# A minibinder against a Streptomyces 4'-phosphopantetheinyl transferase

## The starting design

The starting design was an 86-residue minibinder with two strands and two helices, set against a Streptomyces protein of the 4'-phosphopantetheinyl transferase family.

Target sequence: ARLRHFGPLVFVPARDPGPRRGPPPGRPAVRGAAVHFSLSHSGDLVLLGLAARPLGVDVEARPAVSVADTVAGSLHPAEGGELAALPPEERPAAFARCWARKEAYLKGTGAGLAGGVARTYVGTGPAPASVPGWSLADVPVPPGFAAAVAVSVPPPLPRPE

Starting binder: MPDIEKLVLRDPDDDDPDDRVVLFVVRLGSPRNVRESRRRRRRLRRRLELLLEIENVDAREDGYGIADRAAEAALDALEEALDALD

Computed backbone of the complex, before any changes:
């Protein structure tokens, strides 16, 4: 999956209960105006994300095949099946994509590992799966790494991809 | 190949123009020694600080000190991460 991109930078207007110069009749929108950030690093890469909504980012070095195979049992069963169906040489990249997506999601939710890496299906394939309440995207990074961002979206859910 | 790459992401199904994700991919490189490593990291931190200030200046009129506070927190987290990398 490709990151979608974009035009000129706009930092998100942040609205706090602090002093207000202009009264915002749309005060309920203020709660979504806070700026959130997430940071991850691996090897010599640092990934920093900022958004108006809760978000998480993660970057992972591609593991050795043996490590990917060992940790695959911790994933959602469908993800484990996907990895098992791949040639062994393709598994580290697919695992890294999946793991980065999960970590980004878990960071974004704030639930941490207590939410369990096995519960939410995010997929190992070229595009992240649809996850209710969140928009996931892979982040382009140099070869040997995988990275992802997860950002909260308001209800209702986006239409199916 | 720049040391800091900026990416901007938005959900095409979201009509809110403020629903953007700004991403910075920062590459630290492989310095030869601790002194060069610290000098390079200070330069990268300063450059990122300037980029975040530009983002903050471009905030619309209703942007607030939360943007500045979030930028400060992000720079503090970056500094912590840079201190852990070597």
């Amino acid at each position: 999956a490709r990151l979608r991109h974009f035009g000129p930078l706009v930092f998100v207007p942040a609205r706090d209960p602090g002093p207000r110069r202009g009264p915002p009749p749309g005060r309920p929108a203020v709660r979504g105006a806070a700026v959130h950030f997430s940071l991850s690093h691996s090897g010599d890469l640092v990934l920093l994300g900022l958004a108006a909504r809760p978000l998480g980012v993660d970057v992972e070095a591609r593991p050795a095949v043996s490590v990917a195979d060992t940790v695959a049992g911790s994933l959602h069963p469908a993800e484990g099946g996907e990895l098992a169906a791949l040639p062994p040489e393709e598994r580290p990249a697919a695992f890294a994509r999946c793991w980065a997506r999960k970590e980004a999601y878990l960071k974004g939710t704030g639930a941490g590992l207590a939410g369990g890496v096995a519960r939410t299906y995010v997929g190992t394939g070229p595009a992240p799966a649809s996850v209710p309440g969140w928009s996931l995207a892979d982040v382009p990074v140099p070869p040997g790494f995988a990275a992802a961002v997860a950002v909260s979206v308001p209800p209702p859910l986006p239409r199916p991809e | 190949m720049p040391d800091i790459e900026k990416l901007v992401l938005r959900d095409p199904d979201d009509d809110d123009p403020d629903d953007r994700v700004v991403l910075f991919v920062v590459r630290l490189g492989s310095p030869r020694n601790v002194r060069e490593s610290r000098r390079r990291r200070r330069r990268l931190r300063r450059r990122l600080e300037l980029l975040l200030e530009i983002e903050n200046v471009d905030a619309r009129e209703d942007g607030y000190g939360i943007a500045d506070r979030a930028a400060e927190a992000a720079l503090d987290a970056l500094e912590e991460a840079l201190d852990a990398l070597d």

All structures here were predicted, and every binding outcome was computed from them rather than measured.

Binder strand 2 extended the target's sheet, with V22, F24 and V26 making backbone hydrogen bonds to target L50, L48 and V46. Binder L23 rested on target V139 and V149, and the helices covered target L48, L50 and V35. At the edges, binder L28 hydrogen-bonded to the backbone of target D44, and binder D19 formed a salt bridge with target R53.

## The strands and the loop between the helices

In simulations of the complex, Y64F/G65P was predicted to bind about as favorably as the starting design, which remained the working design. The pose shifted, and the binder's ring at 64 traded a faint contact with target A14 for one with A52. Binder P65 only grazed target G32 and V35, so neither swap seemed to find much grip.

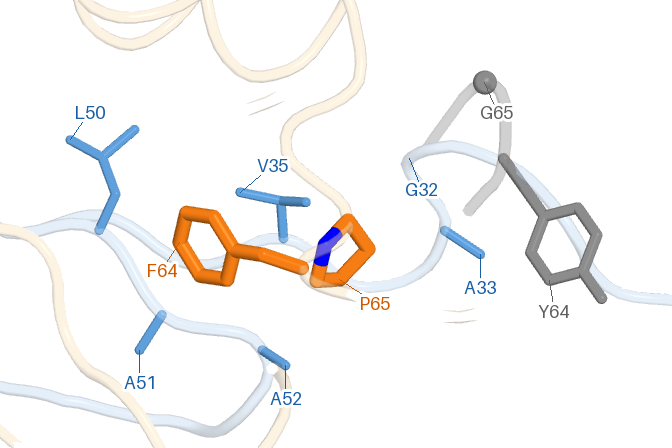
Y64F/G65P near target G32, V35 and A52, with old side chains gray, new ones orange and target residues blue. Each close-up shows one of several predicted models, with close polar atoms joined by dashes; the text follows the consensus of the predictions, so the two can differ.

After V26I/G65P, the binder was predicted to hold the target more tightly, and both swaps were carried forward. Binder I26 kept valine's backbone bond and packing with target V46. In a shifted pose, binder P65 lay against target A33 and bonded to the backbone of A34. Proline had brought no gain alongside Y64F, so the benefit may have depended on the slightly larger isoleucine or on keeping Y64.

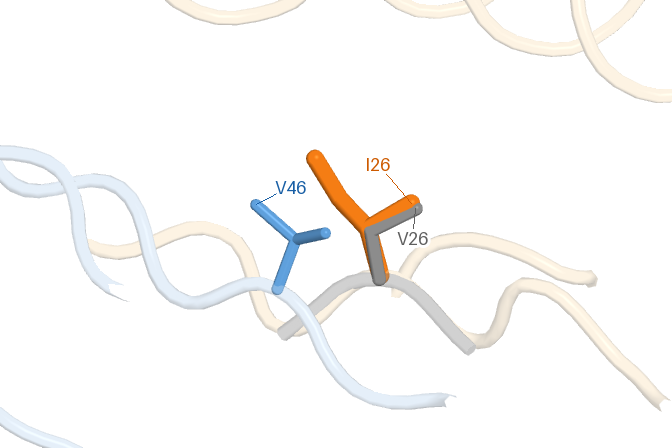
V26I beside target V46.

R10L/P17Y was expected to come out behind the working design. Binder R10 had paired with the backbone of target V10 and leaned on V12, whereas leucine only brushed target H5. Binder Y17 found no lasting partner. As the pose moved, binder V8 also left target V12, suggesting that strand 1 had come unpaired.

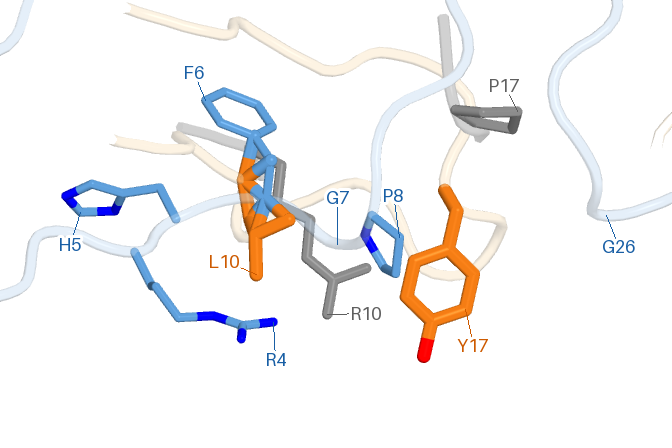
R10L/P17Y with target R4, H5, F6, G7 and P8.

The L23I/F24M design was computed to bind less favorably than the working design. Binder I23 still reached target V139 and V149 but not F11. Binder M24 kept its backbone bond but lost the ring's packing on target L48 and L50. Staying hydrophobic was apparently not enough without the right shape.

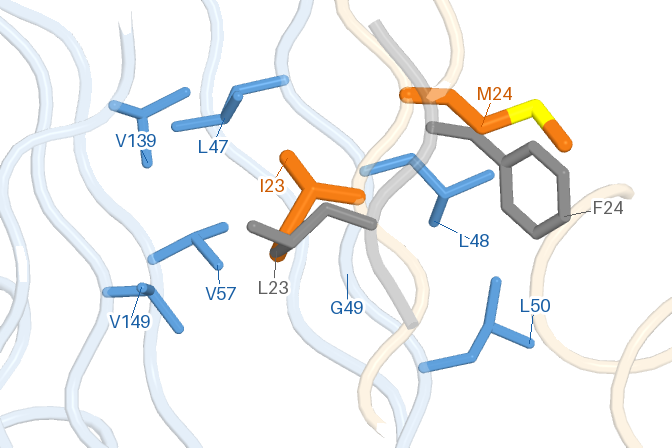
L23I/F24M among target L48, L50, V139 and V149.

With I26V/E61D, the predicted hold was looser than the working design's. Binder V26 made the same kinds of contact with target V46, and position 61 had no steady contact either way. Yet the pose shifted, and binder P65 left target A33 and A34. This hinted that isoleucine's extra carbon helped seat the whole binder.

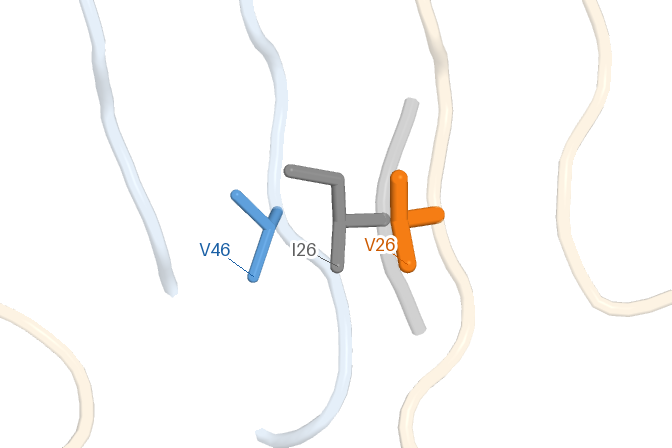
I26V next to target V46.

## The two faces of the shared sheet

V22T/L52I was predicted to finish about level with the working design and was not kept. Binder T22, branched like valine and similarly suited to a strand, preserved the backbone bond to target L50. Binder I52 gave up only a marginal contact with that residue, and the loss of packing between binder L48 and target L48 had little apparent cost.

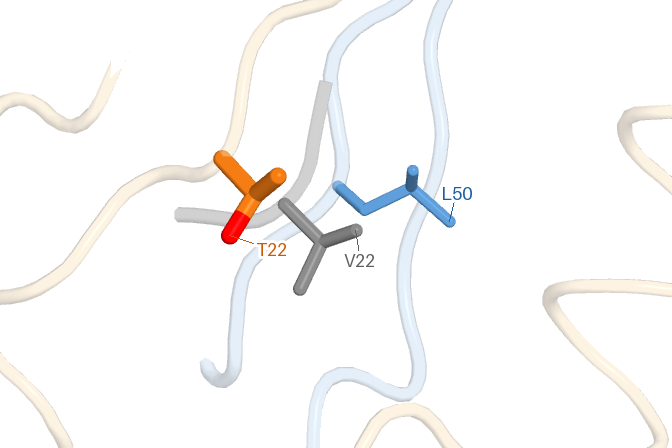
V22T alongside target L50.

In complex with the target, A73E/A74S was predicted to bind less favorably than the working design. Binder E73 still lay on target F37, but binder S74 lost that contact and kept only target L48. Binder P65 also left target A33 and A34. A hydroxyl was probably a poor match for this nonpolar patch, though the glutamate may have contributed.

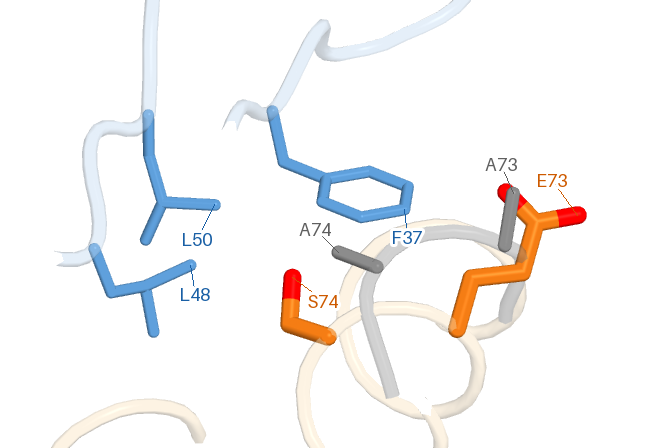
A73E/A74S over target F37, L48 and L50.

After L23Y/V25K, the modelled binder held on far more loosely. Binder Y23 exchanged target F11 and V149 for L47. Binder K25 hydrogen-bonded to the backbone of target P140, where valine had lightly touched a mostly hydrophobic cluster. The pose shifted and strand 1 lost target F11 and V12, so the bulk and charge probably fitted this face badly.

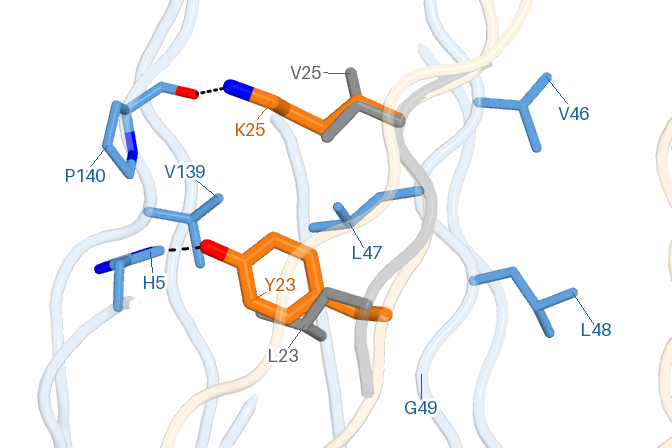
L23Y/V25K near target L47, V139 and P140.

R20F/L23M/E61R/A70N was expected to fall far behind the working design. Binder F20 gained packing on target V35 and L50 through A52, but binder M23 left target F11 and V139 for L47, G49 and V57. Binder N70 weakened the contact with target V35, and R61 had no steady partner. Strand 1 again lost target F11 and V12 in a shifted pose, which plausibly outweighed the new packing.

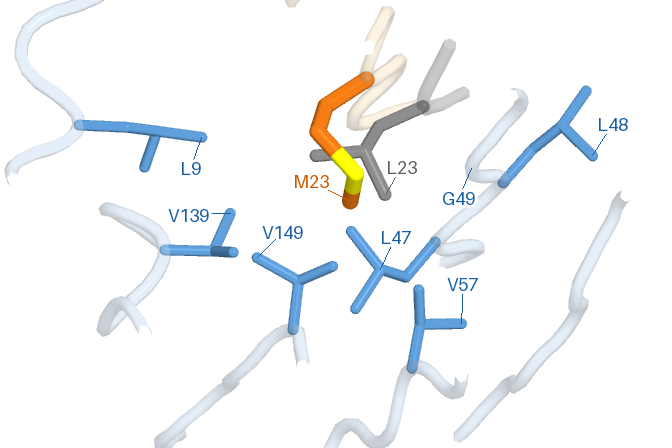
L23M among target L47, G49, V57, V139 and V149.

## The ends of strand 2 and neighboring contacts

L28P/D62E was computed to bind more favorably and became the working design. Binder P28 kept the packing on target V46 but lost leucine's contacts with D44, including the backbone bond. Binder E62 lost a faint contact with target R21. These contacts did not explain the gain, although proline may have stiffened the exit from the strand.

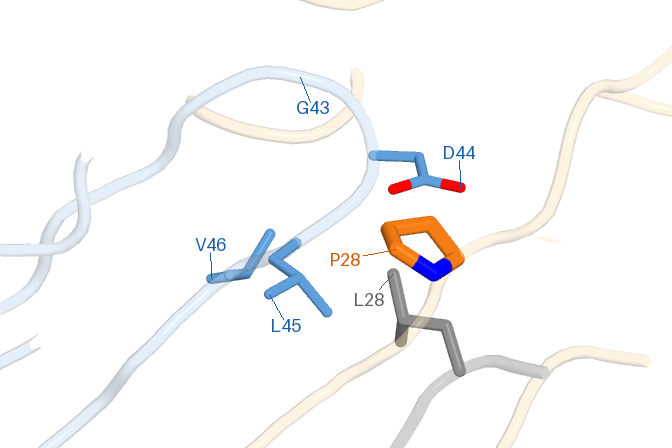
L28P beside target D44 and V46.

After D19N/V25I/A73R/A74I, the predicted hold tightened, and all four swaps were kept. Binder N19 replaced the salt bridge to target R53 with a hydrogen bond and also rested on target F6. Binder I25 settled against target V139, R73 stayed on target F37, and I74 extended alanine's reach to target L50. Binder Y64 now met target V35 and bonded to the backbone of L50. Fuller packing was a likely reason, but no single swap could be credited.

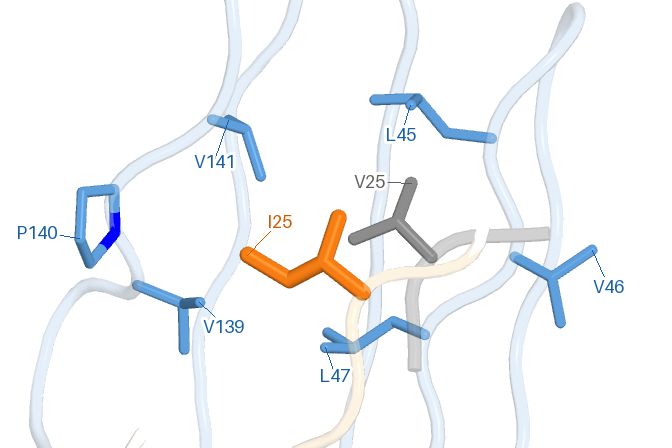
V25I near target L45, L47, V139 and P140.

V8F/P28R was predicted to land far behind the working design. Binder F8 lost both backbone pairing and packing with target V12, perhaps because the ring was too large. Binder R28 restored the bond to target D44 but left V46. In the shifted pose, binder Y64 also lost target V35 and L50.

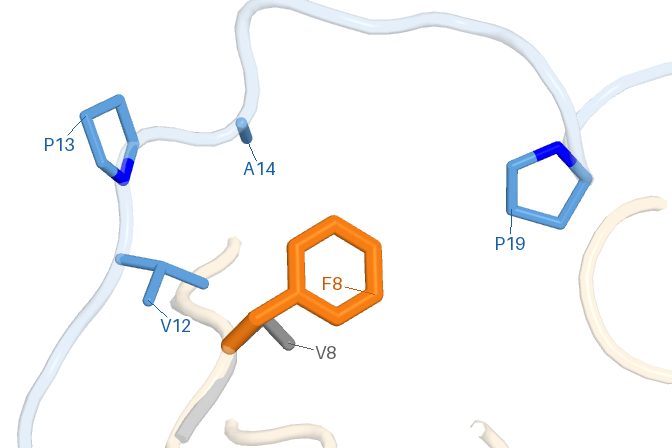
V8F near target V12, P13 and A14.

The modelled binding of L7I/R10L/I26E/P28L was far less favorable than the working design's. Binder I7 lost target F11, and L10 lost target V10 and V12. Binder E26 kept its backbone bond but no longer packed on target V46. The pose moved, and although binder L28 and R27 both engaged target D44, that evidently did not replace the lost strand contacts.

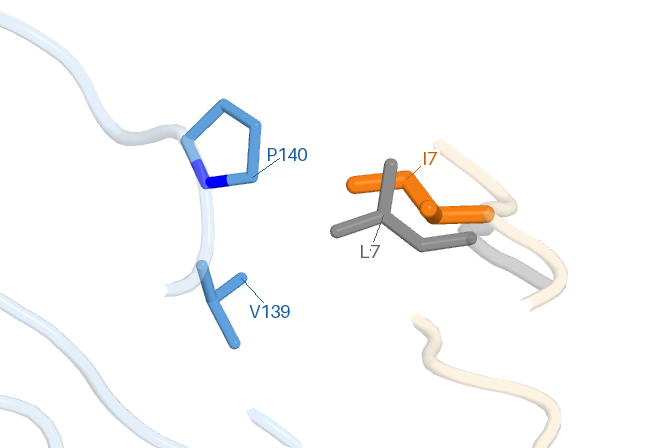
L7I by target V139 and P140.

With V21P/L85S, the binder was predicted to hold on far more loosely. Binder P21 kept target V151 and added A51, while binder S85 lost light contacts with target H41, G43 and V46. The pose shifted, and binder V22 and D18 lost packing on target L50 and a bond to R53, respectively. Proline lacks a backbone NH and may have distorted the start of strand 2.

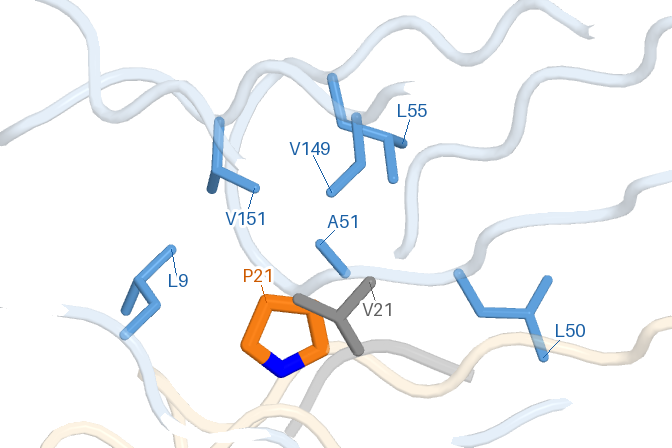
V21P near target L50, A51 and V151.

L7I/D14L/I26A/Y64W was expected to trail the working design by a wide margin. Binder I7 again lost target F11, A26 stopped packing on target V46, and L14 made only a glancing contact as the pose shifted. Binder W64 kept tyrosine's packing but lost its hydrogen bonds to the backbone of target L50 and A51. Tyrosine's hydroxyl may have become useful since the Y64F design, though any of these losses could have counted.

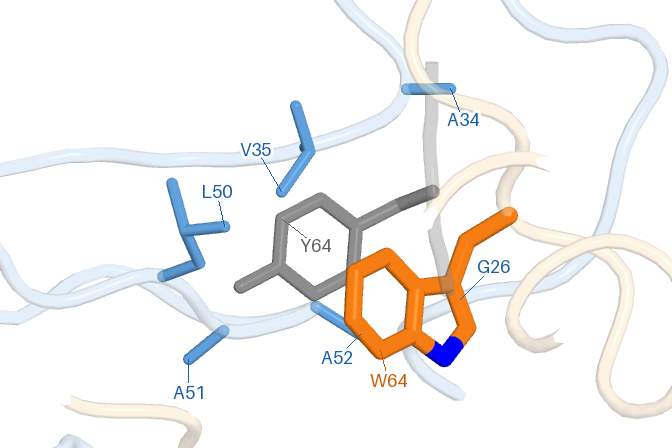
Y64W against target V35, L50, A51 and A52.

Simulated with the target, P28N/A59V was predicted to bind less favorably than the working design. Binder N28 bonded to the backbone of target D44 but gave up V46, and the pose shifted. Position 59 had no steady contact before or after. As with leucine and arginine at 28, the bond to target D44 seemed worth less than what proline offered.

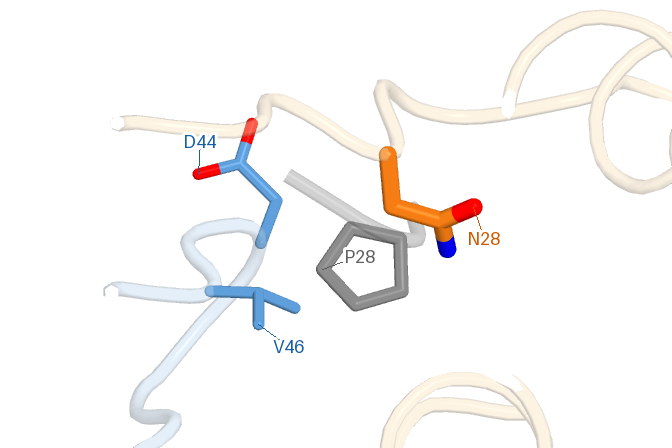
P28N with target D44 and V46.

## The helices over the target's sheet

After L48I/V57Y, the computed hold was looser than the working design's. Binder I48 only skimmed target L48, where leucine had packed, and binder Y57 made no steady contact. Isoleucine's branching near the backbone may have suited the helix less well, but an effect of the tyrosine on the fold could not be excluded.

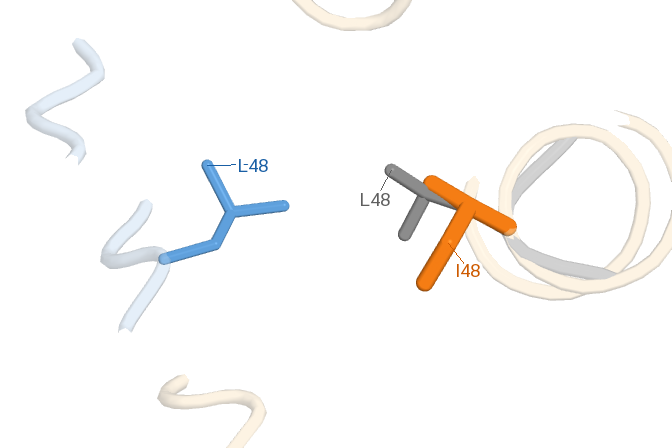
Binder swap L48I opposite target L48.

N19D/I74A was predicted to come out behind the working design. Binder D19 regained the salt bridge to target R53 but lost F6, and binder A74 no longer reached target L50. The pose shifted, and binder Y64 left target V35. Undoing these two swaps together suggested that at least one had contributed to the earlier gain.

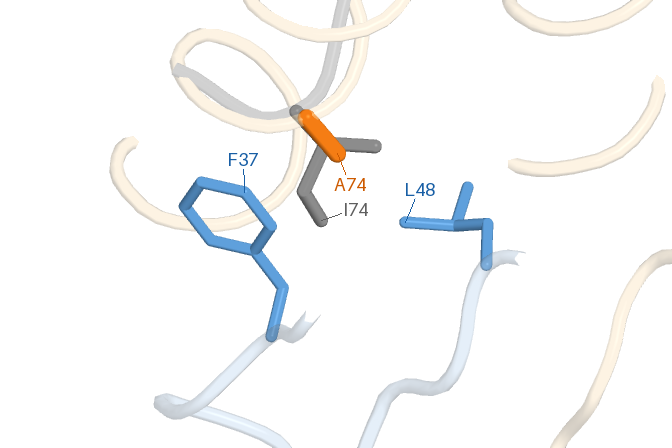
I74A over target F37 and L48.

## The overall best design

The best design carried D19N/V25I/V26I/L28P/D62E/G65P/A73R/A74I. It was predicted to bind far better than the start, with a confidently modelled interface.

Final binder: MPDIEKLVLRDPDDDDPDNRVVLFIIRPGSPRNVRESRRRRRRLRRRLELLLEIENVDAREEGYPIADRAAERILDALEEALDALD

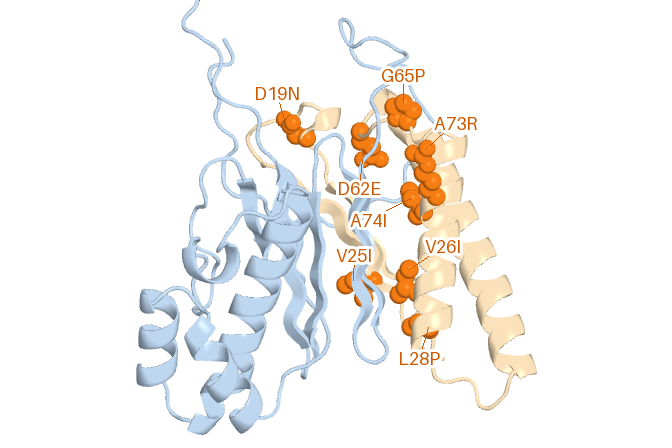
The final complex, with the target pale blue, the binder pale orange and side chains that differ from the start as orange spheres.

## What the target wants

The predictions favored a binder that paired with two target strands: binder V8 and R10 with target V12 and V10, and binder V22, F24 and I26 with target L50, L48 and V46. Strand 1 lost contacts in many of the designs predicted to be weakest.

Around that pairing, they favored well-fitted hydrophobic side chains. These included binder L7 and L23 against target F11, binder I25 against target V139, and binder I26 and P28 against target V46. From the helices, binder L48 met target L48, and binder I74 spanned target F37, L48 and L50. At the rim, binder Y64 and N19 each combined packing with hydrogen bonding, while position 22 tolerated threonine.

The predictions argued against proline at binder position 21, a large ring at 8, charge at 25 or 26, serine at 74, and replacing L23 or R10. Extra bonds to target D44 and a restored salt bridge to target R53 did not make up for lost packing. Because every swap came with others, these preferences remained inferences.